Changing a minibinder for a Geomicrobium DNA helicase

The binder covers a surface of a DNA helicase from Geomicrobium sp. JCM 19037 where a long loop near the start of the chain lies beside helices and strands from its far end. The binder has 63 residues, arranged as two helices joined by a loop. All structures and effects here come from computation, not experiment.

The target, possibly one domain of the helicase: MNFAKELLPNESNVIPFQREGTLPTVRQFQDRYTYEDALKQEVVAWEGRGKLAILTKTMDEAQQLLHDLPDGVQLIQEHTDSFRENVLIAPAYLAKGIEFDRVIIAEVTDENYHTARDRHMLYTSATRAMHQLEVFVIGELPNFIEHVPSDRFQLIAD

The starting binder: SEEIREEYERVLQAYNGVLFMYDSFRAYVRENGVSPEAREILREMREQLREYRRRLREIARRQ

Predicted starting complex, target first:
């Protein structure tokens, strides 16, 4: 009977004092063109002292995005042993155990992160080294974002 | 101090990211049921959230 209470405690009543600008953001784009343009702009504008990671679900997605991104983005592959750029692109499963200063989860659509395996992979990658989280959604918000309490993130509709 | 404020905000950003992912995963589990793997992931997330809260409290005390 109390299955959900034992396994899904509500953490909201212990949330630390918040500061403006510290919530993760969800950017919702009306189409792929605006999404791709915004991603290019984030790459060009990155002037941080650390690493910006663009995470995708699959290697194929990472490779496709890389073709359209400006110079200065390094694709992380299974054999990669050093980071030569401040902007990195990788499938989420290769980002485990790596600390990034900023993470953009790319290619988020209702279809793309539909399965338990995809969500598990996303969590495993994002929660171990995340500092600033952004999620780029194309089209409708997926259920796994819509059901998150609205005070956990800032929604930006482009 | 400025350094303490910046440290607090960095840790808070990480905490808020994990909390977002935790709530997202809870929604998934609520709809699909919990597996042993999901149960362990939820436990890890809760431990991470508790550790971040401890760090935030410690940083706040130094101010």
């Amino acid at each position: 009977m109390n299955f959900a209470k034992e396994l899904l405690p509500n953490e909201s009543n212990v949330i630390p004092f918040q500061r403006e600008g510290t919530l993760p953001t969800v950017r919702q784009f009306q189409d792929r063109y605006t999404y791709e343009d915004a991603l290019k702009q984030e790459v060009v504008a990155w002037e941080g002292r650390g690493k910006l990671a663009i995470l995708t679900k699959t290697m194929d997605e990472a490779q496709q995005l890389l073709h359209d991104l400006p110079d200065g983005v390094q694709l992380i592959q299974e054999h990669t042993d050093s980071f030569r750029e401040n902007v990195l692109i990788a499938p989420a499963y290769l980002a485990k155990g790596i600390e990034f200063d900023r993470v953009i989860i790319a290619e988020v659509t209702d279809e793309n992160y539909h399965t338990a395996r995809d969500r598990h992979m996303l969590y495993t990658s994002a929660t171990r080294a995340m500092h600033q989280l952004e999620v780029f959604v194309i089209g409708e918000l997926p259920n796994f974002i819509e059901h998150v309490p609205s005070d956990r993130f800032q929604l930006i509709a482009d | 101090s400025e350094e303490i404020r910046e440290e607090y905000e960095r840790v808070l950003q990480a905490y808020n990211g994990v909390l977002f992912m935790y709530d997202s995963f809870r929604a998934y589990v609520r709809e699909n049921g919990v597996s042993p793997e999901a149960r362990e992931i939820l436990r890890e997330m809760r431990e991470q959230l508790r550790e971040y809260r401890r760090r935030l409290r410690e940083i706040a005390r130094r101010q």

Each design is compared with its parent, the best design so far. Residues belong to the binder unless marked as the target's.

1. What happens when Tyr22, in the first helix, changes to Thr? The change is predicted to be neutral, and the parent stays. Tyr22 hydrogen-bonds to the backbone of target Pro9 and rests against target Glu11, while Thr finds no lasting partner. Those contacts appear dispensable.

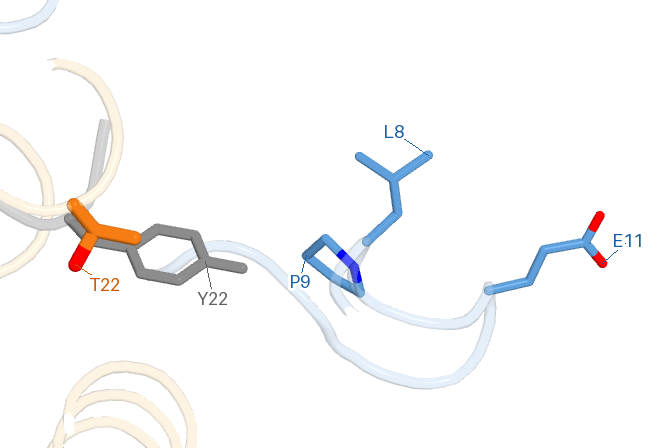
Tyr22 to Thr near target Leu8, Pro9 and Glu11, with the old side chain gray, the new one orange and target residues blue. Only one of the repeated predictions is pictured each time, with dashes for its possible hydrogen bonds; the discussion ignores those that don't recur across predictions.

2. How about Glu9 to Arg in the first helix, with Ile41 to Val in the second? The design ranks level with the parent and is not kept. Glu9 lies against target Arg19 and Thr22, whereas Arg only grazes the latter. The smaller Val still reaches target His120, as Ile does.

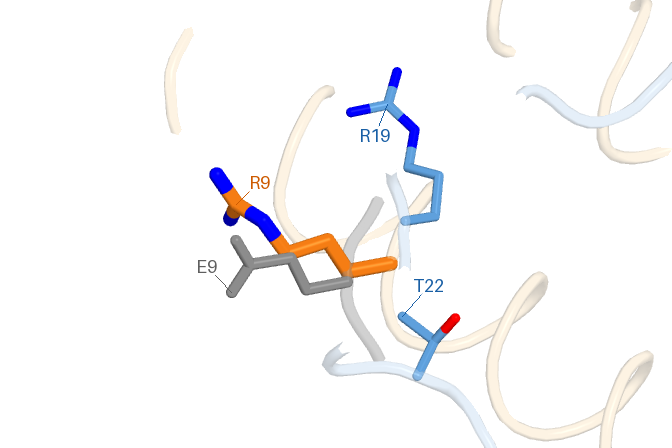
Glu9 to Arg beside target Arg19 and Thr22.

3. What follows from Arg26 to Trp and Leu49 to Lys, one on each helix? The pair is predicted to weaken binding and is dropped. Arg26 hydrogen-bonds to the backbone of target Leu8, but Trp meets target Phe3 instead. Position 49 moves from target Glu11 to target Leu7, and the binder shifts. Either change could be responsible.

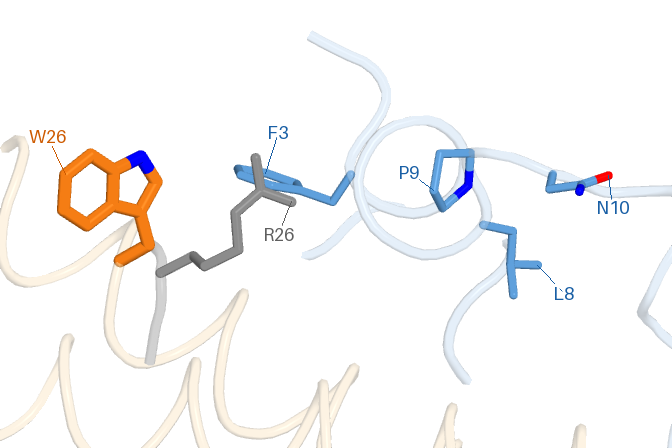
Arg26 to Trp among target Phe3, Leu8, Pro9 and Asn10.

4. Suppose the first helix takes Phe20 to Arg and Arg26 to Lys? This design scores far below the parent and is discarded. Phe20 sits among target Pro24, Val26, Val148 and Phe153, while Arg26 bonds to the target's loop. The variant cannot be placed reliably. A charge in that nonpolar pocket is a plausible cause, though Lys26 may contribute.

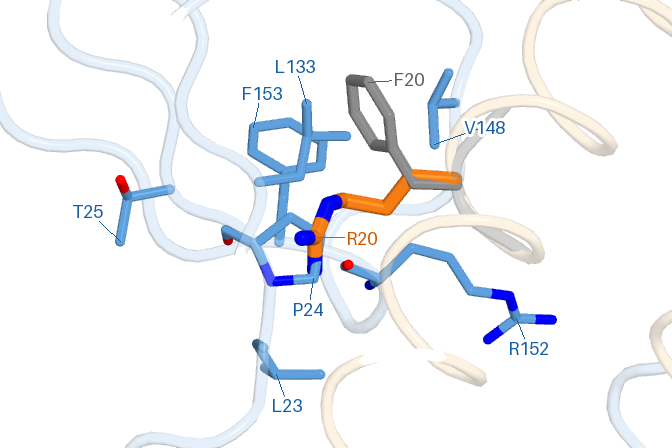
Phe20 to Arg, laid onto the parent's pose, near target Pro24, Val148 and Phe153.

5. Where do Met21 to His and Leu56 to Ala leave the design? It ranks worse, so the parent stands. In the middle of the first helix, Met21 touches target Leu122, Tyr123 and Thr127, whereas His touches target Tyr123, Ala126 and Leu133. Late in the second helix, Ala loses Leu56's contact with target Pro16. The cost may come from the polar ring, the shortened side chain or both.

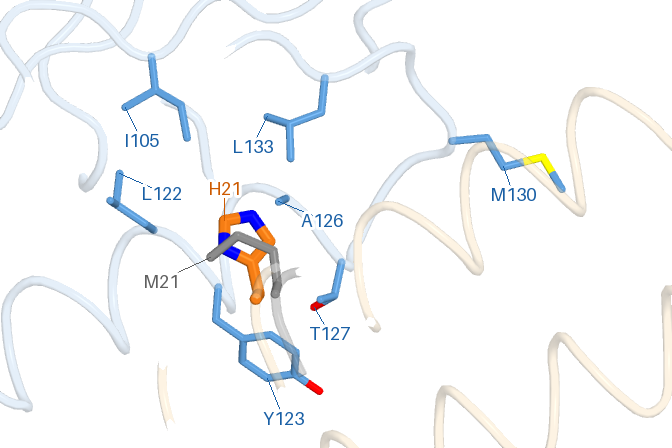
Met21 to His among target Leu122, Tyr123, Ala126, Thr127 and Leu133.

6. What of Val18 to Leu together with Phe20 to Asn? The predicted effect is strongly negative, and neither is kept. Val18 touches target Thr127 in the parent, but the variant's position is too uncertain to assign contacts. Small, polar Asn seems a poor substitute for a ring in a hydrophobic pocket, although its effect cannot be separated from Leu18's.

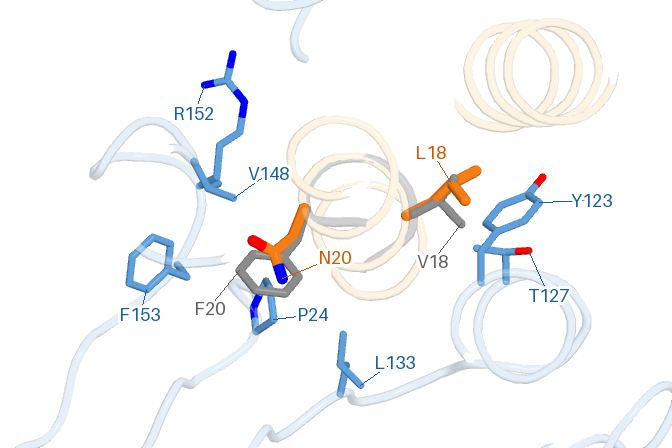
Phe20 to Asn and Val18 to Leu, laid onto the parent's pose, near target Pro24, Thr127 and Phe153.

7. Does changing Glu9 to Asp matter? It is predicted to be neutral, and Glu remains. The shorter acid gives up target Thr22 and forms a salt bridge with target Arg19. Binder Arg5 also comes near that arginine, and their repulsion may offset the gain.

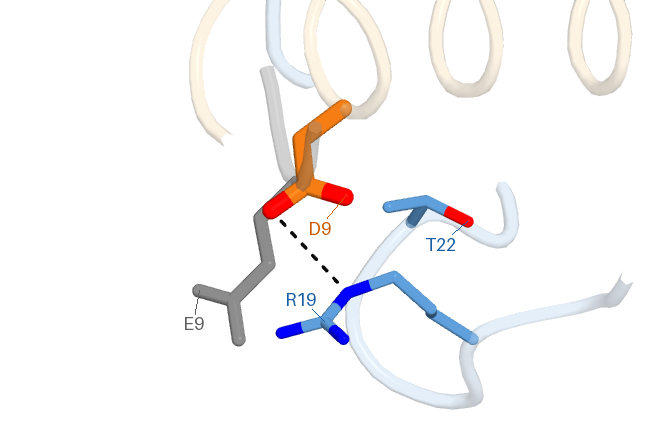
Glu9 to Asp beside target Arg19 and Thr22.

8. And Leu19 to Tyr, midway along the first helix? The design scores about the same as the parent, which stays. Leu lies against target Ile15 and Arg152, while Tyr leaves the former and adds a hydrogen bond to the latter. Tyr8 and Glu9 lose contact with target Arg19, so gains and losses may cancel.

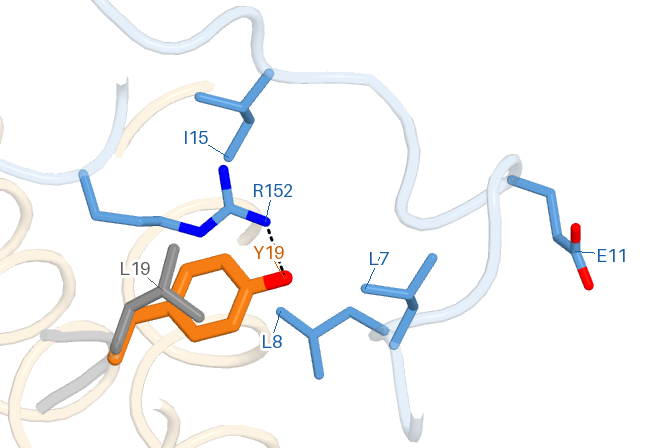
Leu19 to Tyr near target Ile15 and Arg152.

9. What does a hydroxyl do when Phe25, in the first helix, changes to Tyr? The predicted effect is negligible, and Phe is retained. Phe only brushes target Arg119, whereas Tyr settles against target Tyr123. New hydrogen bonds appear at Ser24 and Glu37, yet the added contacts bring no clear advantage.

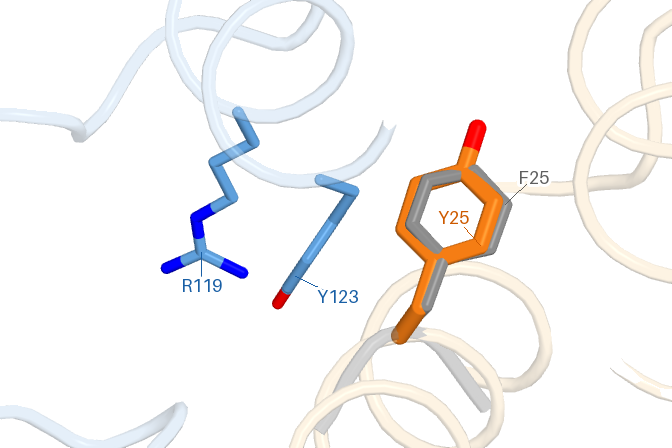
Phe25 to Tyr with target Arg119 and Tyr123.

10. How do Gln13 to Leu and Ala27 to Gly, both in the first helix, fare? They are predicted to be beneficial, and this design becomes the parent. Gln13 touches target Thr22 and His131, and Leu keeps both while adding target Ala129 and Gln132. Gly gives up Ala27's contact with target His147. Better nonpolar packing at position 13 is a reasonable explanation, but the credit belongs to the pair.

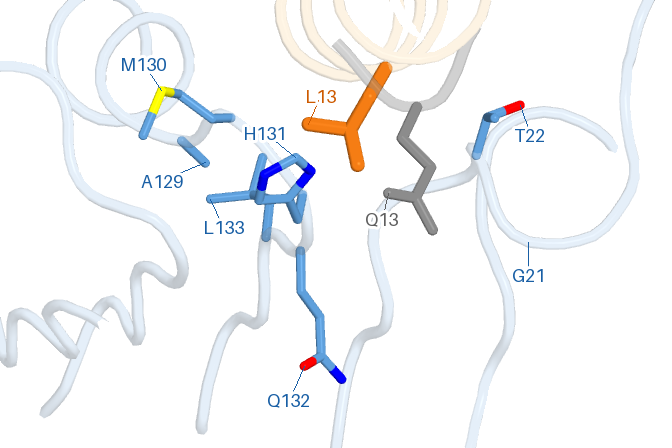
Gln13 to Leu among target Thr22, Ala129, His131 and Gln132.

11. What if Leu13 changes to Met and Tyr28 to His? The ranking is essentially unchanged, and the parent stays. Met keeps target Thr22 and His131 but loses Leu's other partners. Late in the first helix, His trades Tyr28's hydrogen bond to the backbone of target Ala116 for one to target Arg119. Similar chemistry may explain the tolerance: one side chain stays nonpolar, the other aromatic.

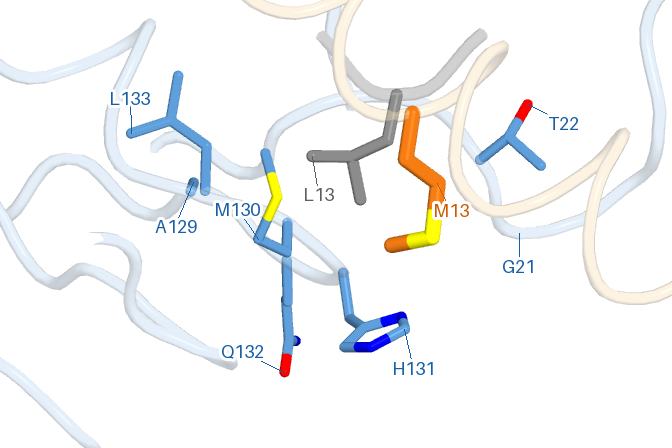
Leu13 to Met near target Thr22, Ala129, His131 and Gln132.

12. What comes of Ser24 to Ala, in the first helix? The change is predicted to be deleterious and is dropped. Both side chains touch target Phe144, but only Ser can hydrogen-bond to its backbone. As this is the sole change, the hydroxyl appears valuable, and new contacts at Glu31 do not make up for it.

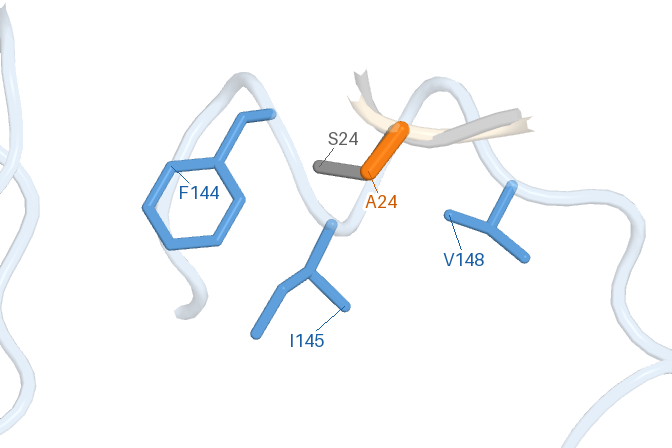
Ser24 to Ala beside target Phe144, Ile145 and Val148.

13. How does the second helix take Arg53 to Ala? The design scores below the parent, so Arg stays. In this parent Arg53 rests on target Pro16, while Ala meets target Glu11 in a shifted pose. Asn16 also loses its hydrogen bond to target Gln18. The long side chain may help seat the binder against the loop.

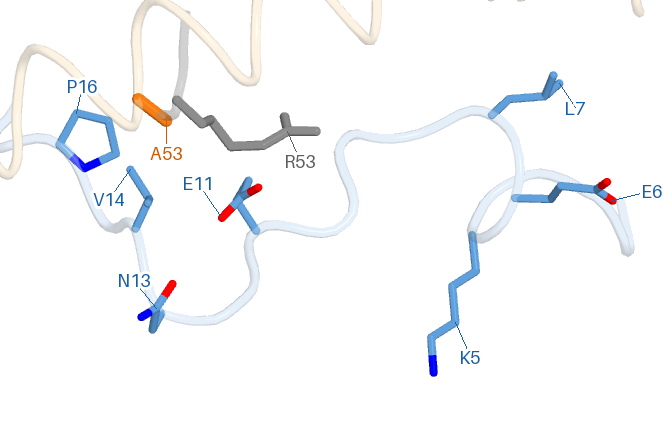
Arg53 to Ala near target Glu11, Val14 and Pro16.

14. What about Tyr15 to Asn with Leu56 to Met? The predicted effect is negative, and both are set aside. Tyr15 and Leu56 reach target Pro16 from different helices, and neither replacement holds a steady contact. Proline's ring suits aromatic and aliphatic neighbors, so uncovering it may be the cost.

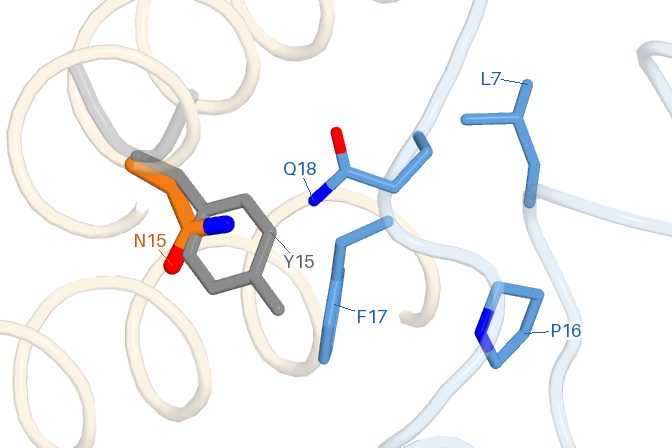
Tyr15 to Asn near target Pro16, Phe17 and Gln18.

15. Suppose Leu13 changes to Thr and Val18 to Tyr? This design ranks far worse and is discarded. Of Leu's partners, Thr keeps only target His131. Position 18 moves from target Tyr123 to target Thr127, and the binder shifts. Lost packing at one site and added bulk at the other are both possible causes.

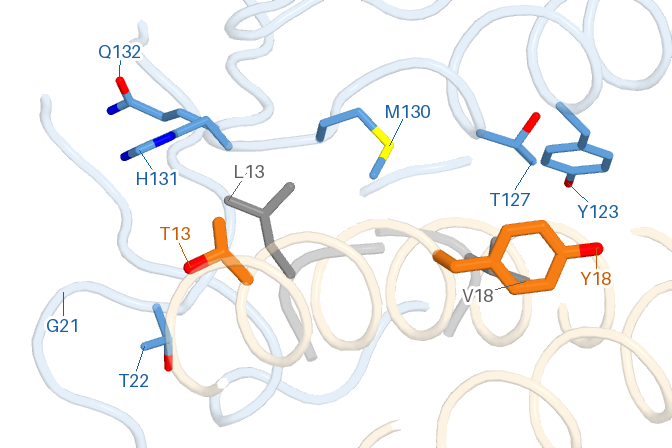
Leu13 to Thr and Val18 to Tyr with target Thr22, Tyr123, Thr127 and His131.

16. How does Phe25 to Tyr behave in the present parent? It is again predicted to be neutral and is not adopted. Phe now touches target Ala116 and Arg119, and Tyr keeps only the arginine. The binder shifts and exchanges contacts elsewhere, so movement need not carry a penalty.

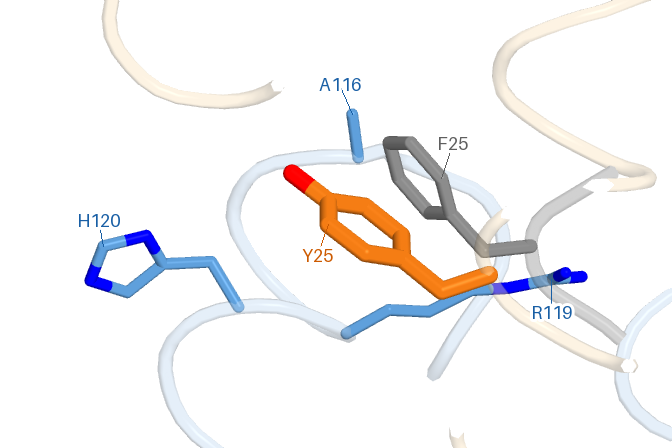
Phe25 to Tyr near target Ala116, Arg119 and His120.

17. What results from Asn16 to His in the first helix and Met45 to Phe in the second? They are predicted to weaken binding greatly, and the parent stands. Asn16 hydrogen-bonds to target Gln18 and to both the side chain and backbone of target Thr22. His keeps only the bonds to the threonine. Phe, like Met, touches target Tyr123, but the pose moves. Either ring may fit poorly where a compact amide or flexible chain sits.

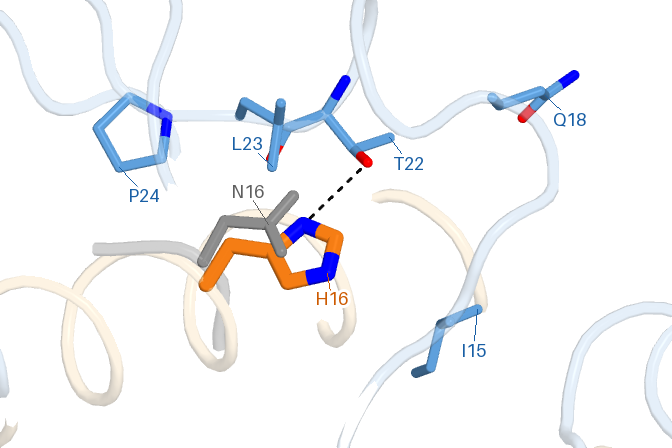
Asn16 to His among target Gln18, Thr22 and Leu23.

18. What does reversing a charge on the second helix do, with Arg43 to Glu? The design scores above the parent and replaces it. Neither side chain has a lasting contact with the target, so direct contacts do not explain the gain. Elsewhere, Arg53 forms a salt bridge with target Glu11, Arg26 meets target Leu8, and Glu44 lies against target His120. An indirect electrostatic effect is possible.

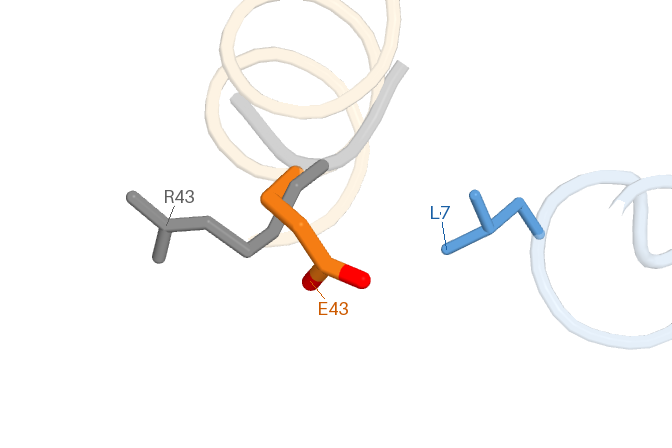
Arg43 to Glu, shown with target Leu7.

19. And Leu13 to Asn on its own? It is predicted to be strongly deleterious, and Leu stays. Asn keeps target Thr22 and His131, even hydrogen-bonding to the histidine's backbone, but loses target Ala129 and Gln132. The design with Met loses those too without penalty, so the likelier problem is a short, polar side chain where a larger nonpolar one fits.

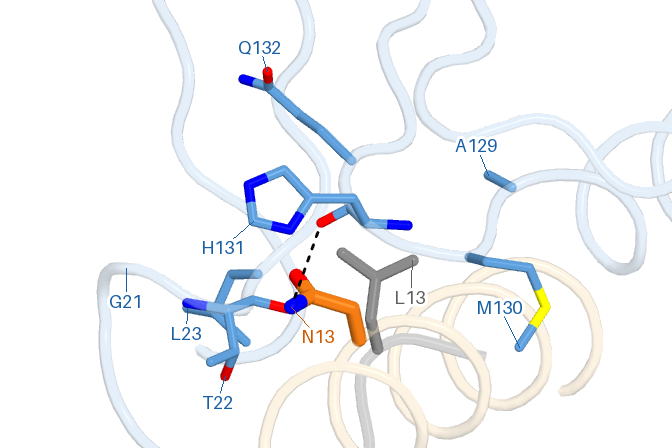
Leu13 to Asn among target Thr22, Ala129, His131 and Gln132.

The best design overall is design 18, which carries Gln13 to Leu, Ala27 to Gly and Arg43 to Glu. It ranks better than the start, and its interface is predicted with confidence.

Its sequence: SEEIREEYERVLLAYNGVLFMYDSFRGYVRENGVSPEAREILEEMREQLREYRRRLREIARRQ

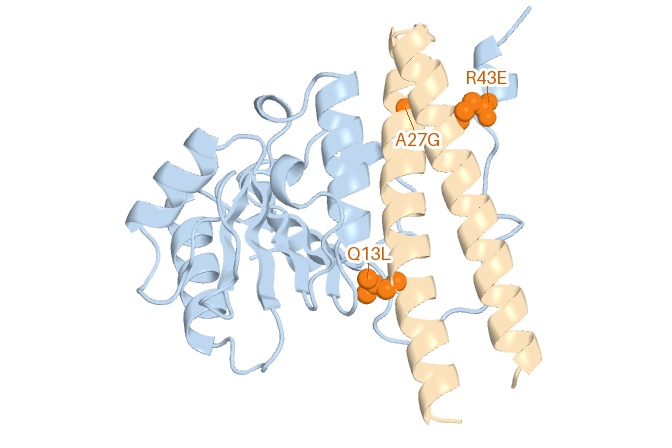
The final complex, with the target pale blue, the binder pale orange and the changes Gln13 to Leu, Ala27 to Gly and Arg43 to Glu as orange spheres.

What, then, does this target want from a binder? The predictions favor a first helix that combines nonpolar packing with small hydrogen-bonding groups. Single changes give the clearest support to Leu13 against target Thr22 and His131, to Ser24 bonding to the backbone of target Phe144, and, on the second helix, to the long Arg53 beside the target's loop. They also favor Glu over Arg at position 43, outside the direct interface.

Paired changes suggest, less certainly, keeping Phe20 in its hydrophobic pocket, Asn16 between target Gln18 and Thr22, Met21 against target Tyr123, and Tyr15 and Leu56 over target Pro16. Positions 9, 19, 22, 25, 28 and 41 tolerate the replacements tried, and position 13 accepts Met. The predictions disfavor short polar residues at 13 and Ala at 24 or 53, as well as the designs with a polar or charged residue at 20 or rings at 16, 18 and 45.